Client: The target is an anti-sigma factor antagonist from Paracoccaceae, possibly just one domain of it, and the binder is a nanobody.

Target sequence: MNVREQERGNVLVLSIDEKRLDAHKAPRLREEIISRIDQGRHLIVIDLAATEFMDSSGLGALVSCLKRLGPQGGIAVASIGSSVSRLFSLTRMNRVFSLHDSVDEAVAQLES

Starting nanobody: EVQLVESGGGLVQAGGSLRLSCVASGITVEGAILAWYRQPPGNERDWVATIFLDILLYADSVKGRFTVSRDNAKNTLYLQMNSLEPEDTATYYCWDIFNDIWGQGTLVTVSS

Folding the sequences together gives this model.
Amino acid sequence: MNVREQERGNVLVLSIDEKRLDAHKAPRLREEIISRIDQGRHLIVIDLAATEFMDSSGLGALVSCLKRLGPQGGIAVASIGSSVSRLFSLTRMNRVFSLHDSVDEAVAQLES
Amino acid sequence: EVQLVESGGGLVQAGGSLRLSCVASGITVEGAILAWYRQPPGNERDWVATIFLDILLYADSVKGRFTVSRDNAKNTLYLQMNSLEPEDTATYYCWDIFNDIWGQGTLVTVSS
Repeated sequence: MNVREQERGNVLVLSIDEKRLDAHKAPRLREEIISRIDQGRHLIVIDLAATEFMDSSGLGALVSCLKRLGPQGGIAVASIGSSVSRLFSLTRMNRVFSLHDSVDEAVAQLES
Repeated sequence: EVQLVESGGGLVQAGGSLRLSCVASGITVEGAILAWYRQPPGNERDWVATIFLDILLYADSVKGRFTVSRDNAKNTLYLQMNSLEPEDTATYYCWDIFNDIWGQGTLVTVSS
């Protein structure tokens, strides 16, 4: 799994270079995000611009990361395509995660 | 083959309680994203509740009165409905969101 990091002030942007986030990829996705949380990163944007598909395993990985982070941090999800956006809407996970059209919007929200 | 079978519907007086069951086969409810929807007579299906991992989400119209839960040993999803109102009259469906599989529905009629 290719993950690109970018620092935007106190916010860490993780760009996930995977077309599909399914049961095969979900454990690695969780590990990549959890490792940064455990290193003390509390404000994280997950950039899913490259992702075309996500299932319940991918969503479960994100939920697990949010639980590990706890109430003192924040995870925002950015740049989701129409298929992934539909999944968040149908599952009502848009009530759990803050979703944004762009990384810039997500960073601004987390810094506010 | 994924199957969902609802049961527990019936006629109940306003203010009463009813517990619906959705027995699943072909999936494990513990890891699934499952929802309850309802279809009032002559209307479209409306979202009622979603359960995924530790996350429980409810429509505003049922919040505080309905509780979704699951029994992993019985592979069953439940909807406990309290303080029922005539407006709760509908056919209730469970839905496996990712596999897009619906149950056949169970009718709930709340008399005034």

Where is the site?

Consultant: It is mostly helical, spanning target residues Asp55 to Lys67 and Leu87 to Val96. Nonpolar Leu59, Val63, Leu90, Met93 and Val96 lie among charged groups such as Lys67, Arg92 and Arg95. Numbering is sequential along each chain, with no antibody scheme. Every structure and binding effect here is a model's prediction, untested by any assay.

Client: In the binder's CDR3, Ile97 rests against target Leu90 and Thr91. Does Ile97Leu make it a weaker binder?

Consultant: Yes, weaker in prediction, so the starting design remains the incumbent, the best so far. The variant has no reliable pose. Leucine is equally greasy but branches farther from the backbone, so shape probably matters here.

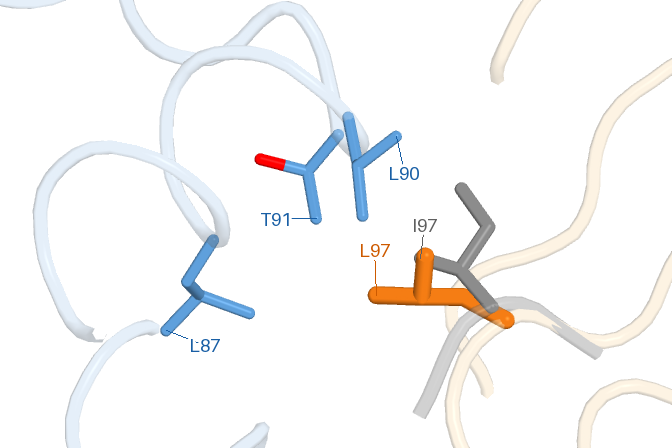
Ile97Leu beside target Leu87, Leu90 and Thr91, with the old side chain gray, the new one orange and target residues blue. Each close-up shows one of several predicted models, with close polar atoms joined by dashes; only those that persist from model to model count as bonds in the text.

Client: Ile33, in CDR1, lies against target Ser56 and Thr91. Is the Ile33Pro variant worth pursuing for binding?

Consultant: Yes, it is predicted to bind better and becomes the incumbent. Proline keeps both contacts, although binder Tyr58 loses a backbone hydrogen bond to target Arg95. The compact ring may fill the space while stiffening the loop.

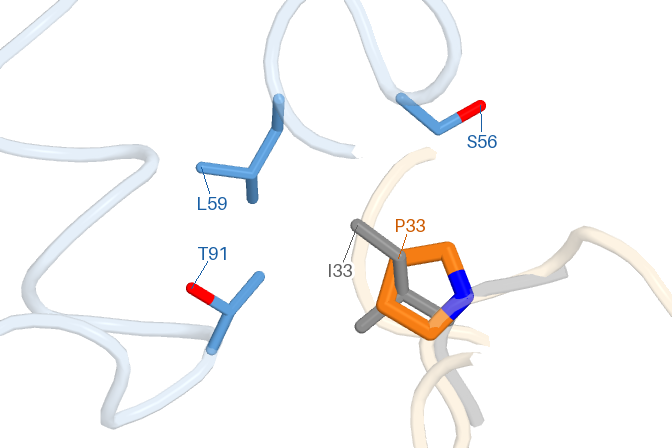
Ile33Pro with target Ser56, Leu59 and Thr91.

Client: Thr50, in CDR2, only grazes target Thr91 and Arg92. Does Thr50Leu tend to improve or spoil binding?

Consultant: It spoils predicted binding badly. Leucine does press on Thr91, but binder Phe98 loses contact with target Phe53. The extra bulk may push the partners out of register.

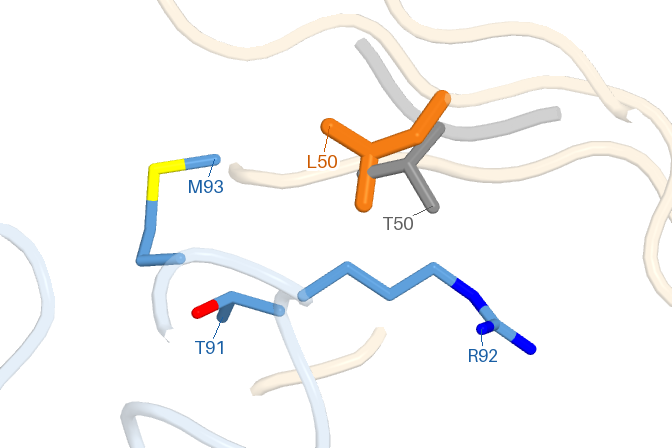
Thr50Leu with target Thr91, Arg92 and Met93.

Client: Back to Ile97, on target Leu90 and Thr91. Is Ile97Val likely to hurt the interaction?

Consultant: No, the predicted interaction stays about the same, and the incumbent keeps isoleucine. Valine holds both contacts. Like isoleucine, and unlike leucine, it branches at the beta carbon, which seems to count for more than length.

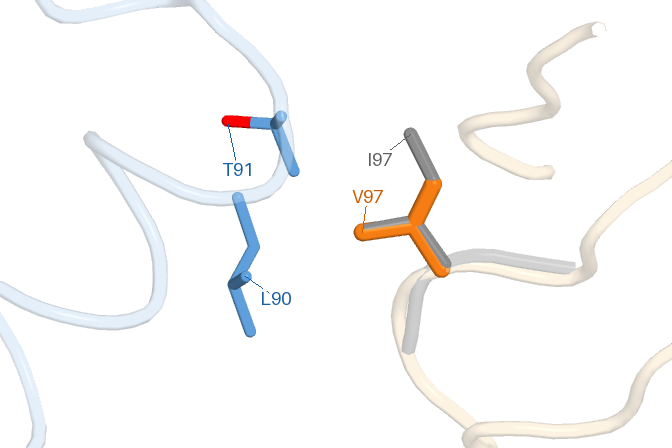
Ile97Val with target Leu90 and Thr91.

Client: Thr28, in CDR1, has no lasting contact with the target. Does Thr28Asp weaken binding?

Consultant: No, modelled binding is essentially unchanged, and the substitution is not kept. Aspartate also stays clear of the target, so its charge presumably finds nothing to attract or repel.

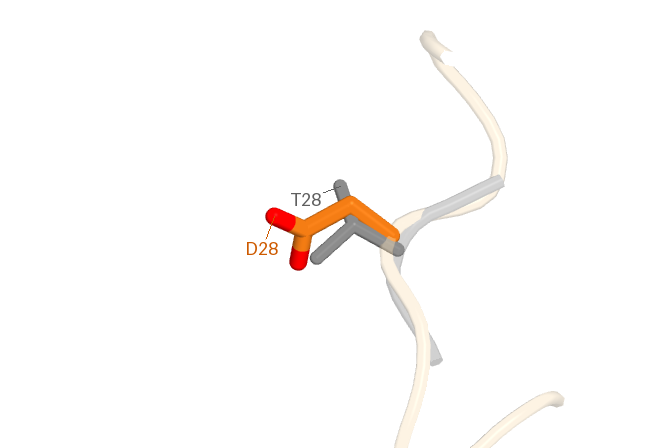
Thr28Asp, with no target residue near enough to draw.

Client: Gly31 brushes target Ser56, while Phe52, in CDR2, sits among target Ser56, Leu59, Gly60, Val63 and Met93. Is Gly31Ala/Phe52Tyr worth pursuing?

Consultant: No, it is predicted to bind far worse, with no dependable pose. Tyrosine may bury a hydroxyl in a largely nonpolar hollow, or alanine may strain CDR1. This trial cannot separate the two.

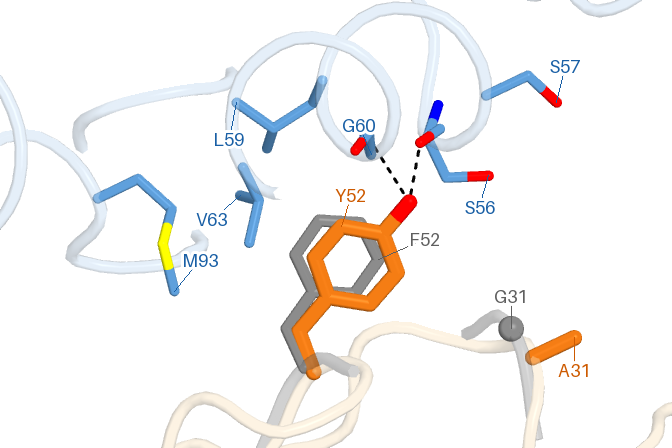
Gly31Ala/Phe52Tyr with target Ser56, Leu59, Gly60, Val63 and Met93.

Client: With Phe52 in that same hollow, could you tell me whether Phe52Glu alone improves or spoils binding?

Consultant: It spoils it severely in the model, which cannot place the binder with confidence. The likely cost is twofold: the ring's broad packing goes, and a charge meets side chains that cannot replace its water.

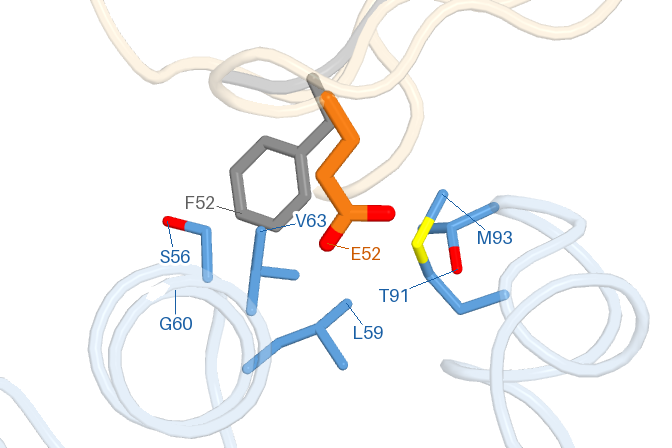
Phe52Glu laid onto the incumbent's pose, with target Leu59, Gly60, Val63 and Met93.

Client: Binder Leu57 leans on target Arg92, and binder Trp95 on target Leu90. Is Leu57Lys/Trp95Phe likely to hurt?

Consultant: Yes, the predicted harm is large, and no settled pose emerges. Lysine would bring a positive charge near target Arg92 and Arg95, while the smaller ring could leave a gap by Leu90. Either or both may be responsible.

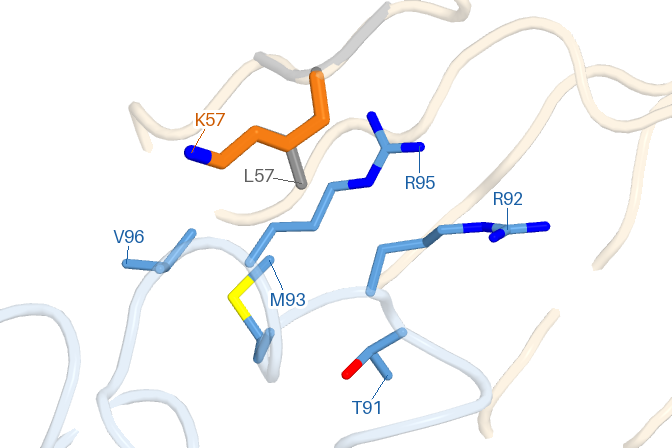
Leu57Lys laid onto the incumbent's pose, with target Arg92, Arg95 and Val96.

Client: Leu57 meets target Arg92, and Ile97 meets target Leu90 and Thr91. Does Leu57Val/Ile97Leu make a weaker binder?

Consultant: Yes, far weaker by prediction, and the pose is uncertain. Ile97Leu already does harm alone. The shorter valine may add to that by falling short of Arg92, but it is not tried separately.

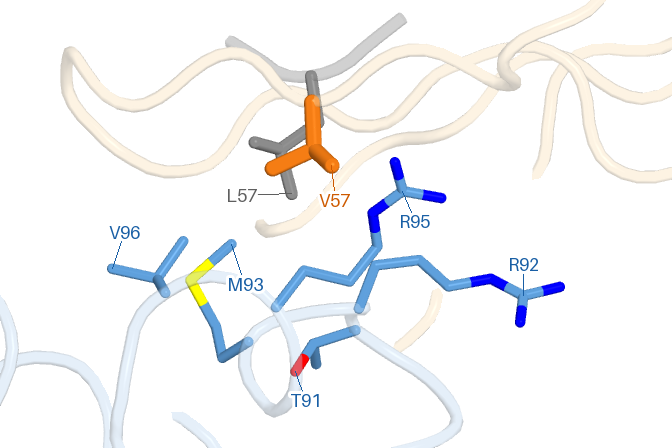
Leu57Val with target Thr91, Arg92, Arg95 and Val96.

Client: In the incumbent, Tyr58 makes only glancing contact with target Arg95. Is Tyr58Ser worth pursuing?

Consultant: No, it is expected to bind worse. Serine has no stable target contact. So small a loss hardly explains the result; perhaps the ring helps support CDR2.

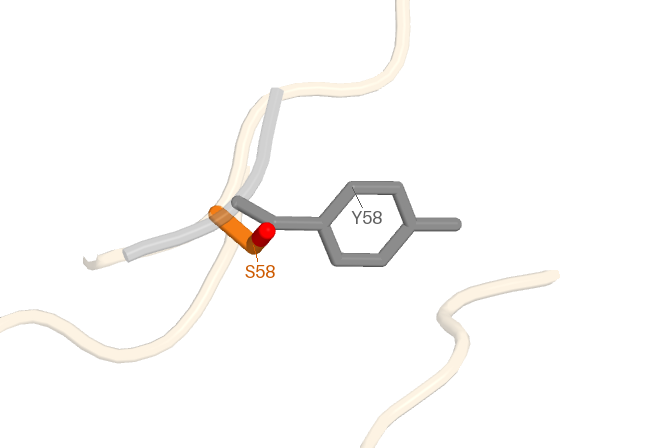
Tyr58Ser, with no target residue within drawing range.

Client: Phe52 occupies its hollow, and binder Ile55 covers target Val63, Met93 and Val96. Does Phe52Tyr/Ile55Lys improve or spoil binding?

Consultant: It spoils computed binding heavily, leaving no convincing pose. Both substitutions bring polar groups to a greasy patch, a plausible cause. Tyrosine appears in two poor pairs, but never alone, so its share is unknown.

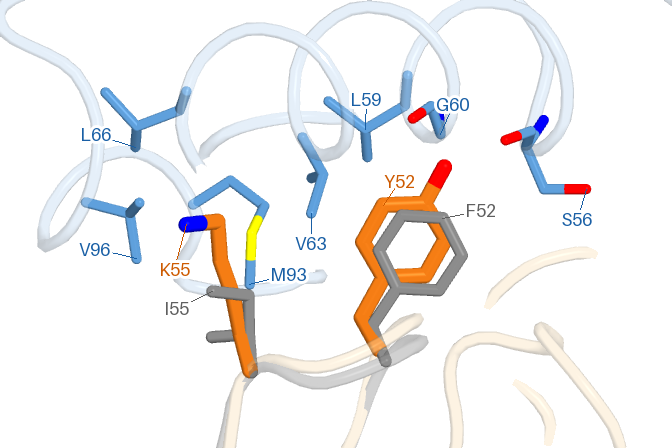
Phe52Tyr/Ile55Lys laid onto the incumbent's pose, with target Leu59, Val63, Met93 and Val96.

Client: Binder Leu56 makes no steady target contact, and Phe98, in CDR3, lies on target Phe53 and Asp55. Is Leu56Lys/Phe98Ile likely to hurt?

Consultant: No, it should actually help, by prediction, and both substitutions enter the incumbent. Lys56 stays off the target, while Ile98 settles against target Ser56 instead. Isoleucine may fit more easily, or lysine may suit an exposed position; neither can be credited alone.

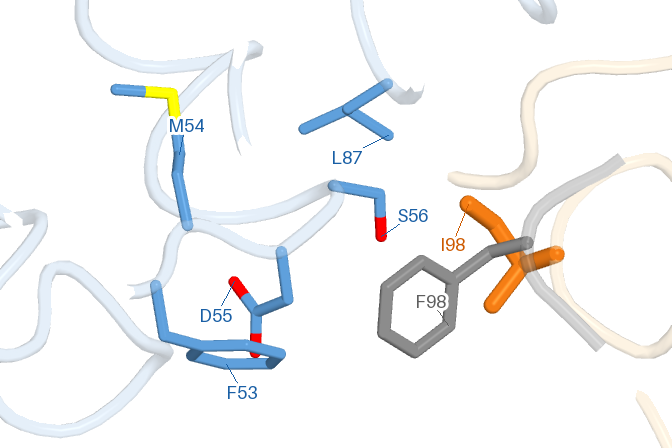
Phe98Ile with target Phe53, Asp55, Ser56 and Leu87.

Client: Phe52 still sits by target Leu59, Val63 and Met93, and Ile97 by target Leu90 and Thr91. Does Phe52Asn/Ile97Leu weaken binding?

Consultant: Yes, the model expects much weaker binding and finds no trustworthy pose. A small polar amide would probably leave the hollow underfilled, although the unfavorable Ile97Leu clouds the comparison.

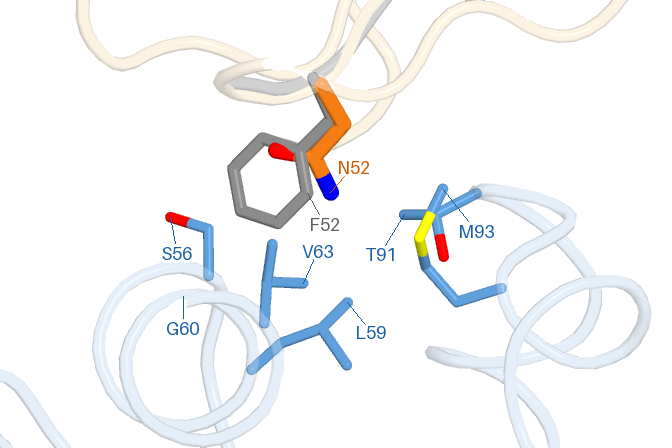
Phe52Asn laid onto the incumbent's pose, with target Leu59, Gly60, Val63 and Met93.

Client: Pro33 nestles against target Ser56 and Thr91. Is Pro33Ala worth pursuing?

Consultant: No, its predicted binding is worse. Alanine loses Ser56 and only skims Thr91. Binder Tyr58 regains its backbone hydrogen bond to target Arg95, but that apparently cannot offset the lost packing and rigidity.

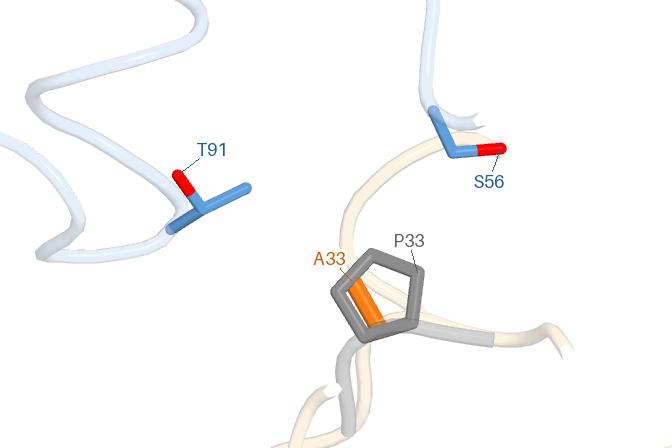
Pro33Ala with target Ser56 and Thr91.

Client: Leu57 now touches both target Arg92 and Val96. Could you tell me whether Leu57Gln improves or spoils binding?

Consultant: It spoils it greatly in prediction, with no well-defined pose. Glutamine is similar in size but polar, which suggests this spot wants hydrocarbon against Val96 and the arginine's nonpolar stem.

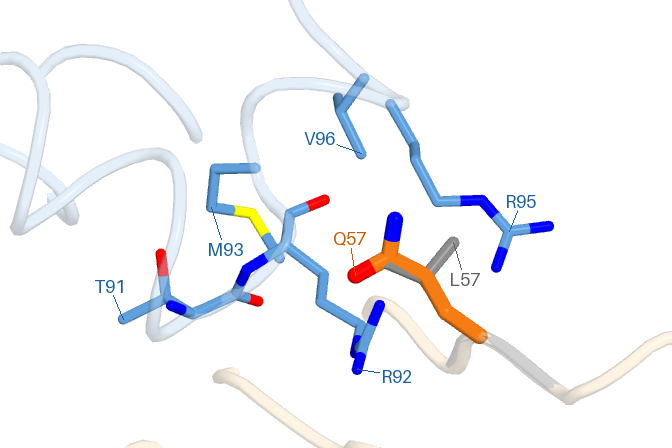
Leu57Gln laid onto the incumbent's pose, with target Arg92, Met93, Arg95 and Val96.

Client: Take that same Leu57, between target Arg92 and Val96. Is Leu57Phe likely to hurt?

Consultant: Yes, it is predicted to hurt a great deal, and again the pose is unresolved. Being nonpolar is evidently not enough. The large, flat ring probably does not fit where leucine does.

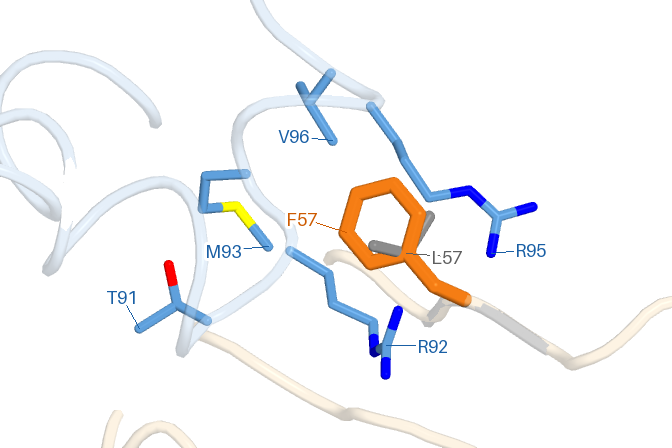
Leu57Phe laid onto the incumbent's pose, with target Arg92, Met93, Arg95 and Val96.

Client: Returning to Pro33, against target Ser56 and Thr91, does Pro33Asn make a weaker binder?

Consultant: Yes, far weaker as modelled, with no secure placement. Although both neighbors carry hydroxyls, this position seems to favor nonpolar filling. Asparagine would shed water there with no guarantee of well-aligned hydrogen bonds.

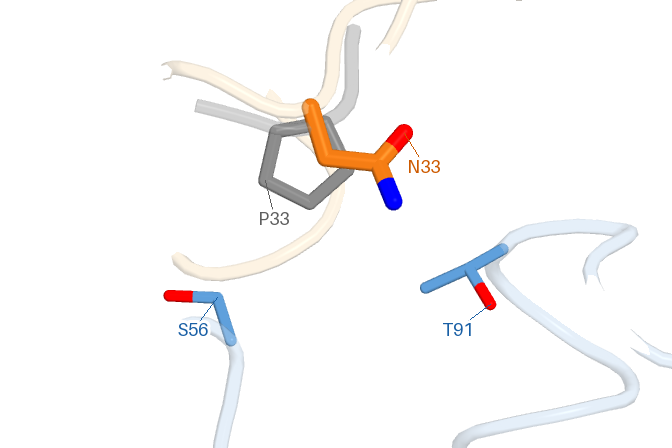
Pro33Asn with target Ser56 and Thr91.

Client: Ile98 rests on target Ser56. Is Ile98Met worth pursuing?

Consultant: Yes, it is predicted to bind better and becomes the incumbent. Methionine keeps Ser56 and adds target Asp55 and Leu87, while binder Tyr58 recovers its backbone hydrogen bond to target Arg95. The long, flexible chain probably reaches surface that isoleucine cannot.

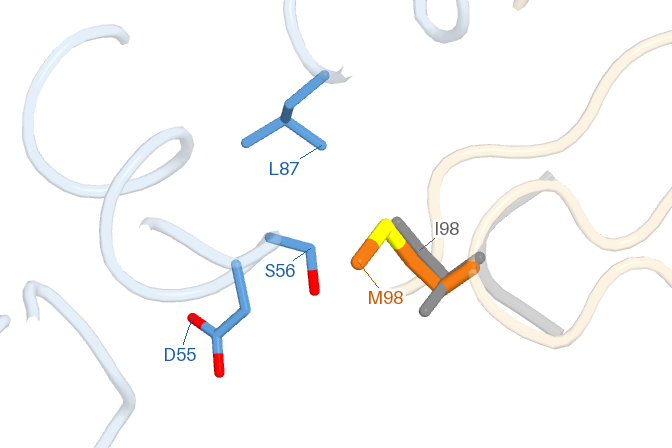
Ile98Met with target Asp55, Ser56 and Leu87.

Client: Met98 spans target Asp55, Ser56 and Leu87. Does Met98Gly tend to improve or spoil binding?

Consultant: It tends to spoil it, according to the model. Glycine holds none of those contacts, and Tyr58's hydrogen bond goes too. Binder Trp95 picks up target Leu90, seemingly too little to replace the missing side chain.

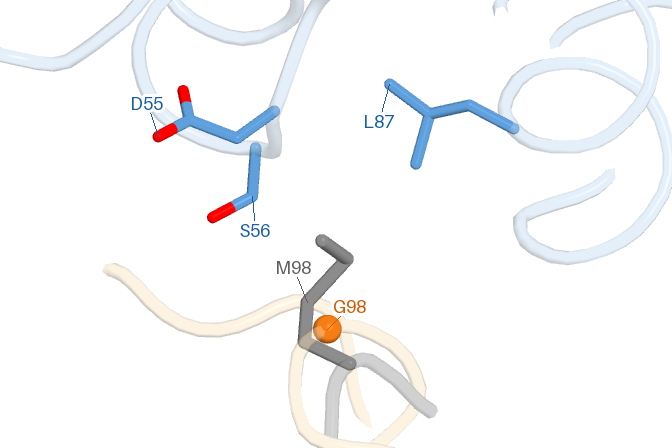
Met98Gly with target Asp55, Ser56 and Leu87.

Client: Which design comes out best overall?

Consultant: The one carrying Ile33Pro/Leu56Lys/Phe98Met relative to the start. It is predicted to bind far better than the starting nanobody, and its interface is modelled with confidence.

Final sequence: EVQLVESGGGLVQAGGSLRLSCVASGITVEGAPLAWYRQPPGNERDWVATIFLDIKLYADSVKGRFTVSRDNAKNTLYLQMNSLEPEDTATYYCWDIMNDIWGQGTLVTVSS

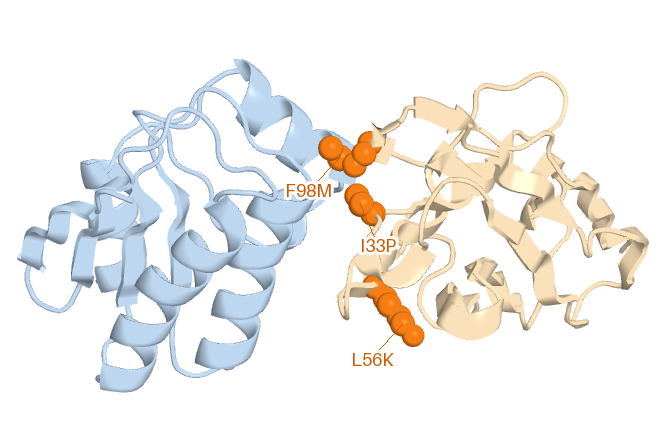
The final complex, with the target pale blue, the binder pale orange and side chains that differ from the start as orange spheres.

Client: What does this target want from a binder?

Consultant: The predictions favor a closely fitted nonpolar core, largely from CDR2. Binder Phe52 fills the hollow around target Leu59, Gly60, Val63 and Met93, flanked by binder Leu53 and Ile55. Position 57 favors leucine against target Arg92 and Val96. Position 33 favors proline against target Ser56 and Thr91, position 97 a beta-branched isoleucine or valine on target Leu90 and Thr91, and position 98 a methionine reaching target Leu87.

Around that core, binder Asp54 forms a salt bridge with target Lys67, Tyr37 hydrogen-bonds to target Arg92, and Trp47 lies against target Arg92 and Arg95, though no trial varies these three. Binder Tyr58 is better kept, and binder positions 28 and 56, away from the target, can accept a charge.

The predictions argue against polar side chains at binder positions 33, 52 and 57, leucine at 50 or 97, an aromatic ring at 57, and trimming 33 or 98 until they no longer reach. Even a greasy side chain needs the shape that its space allows.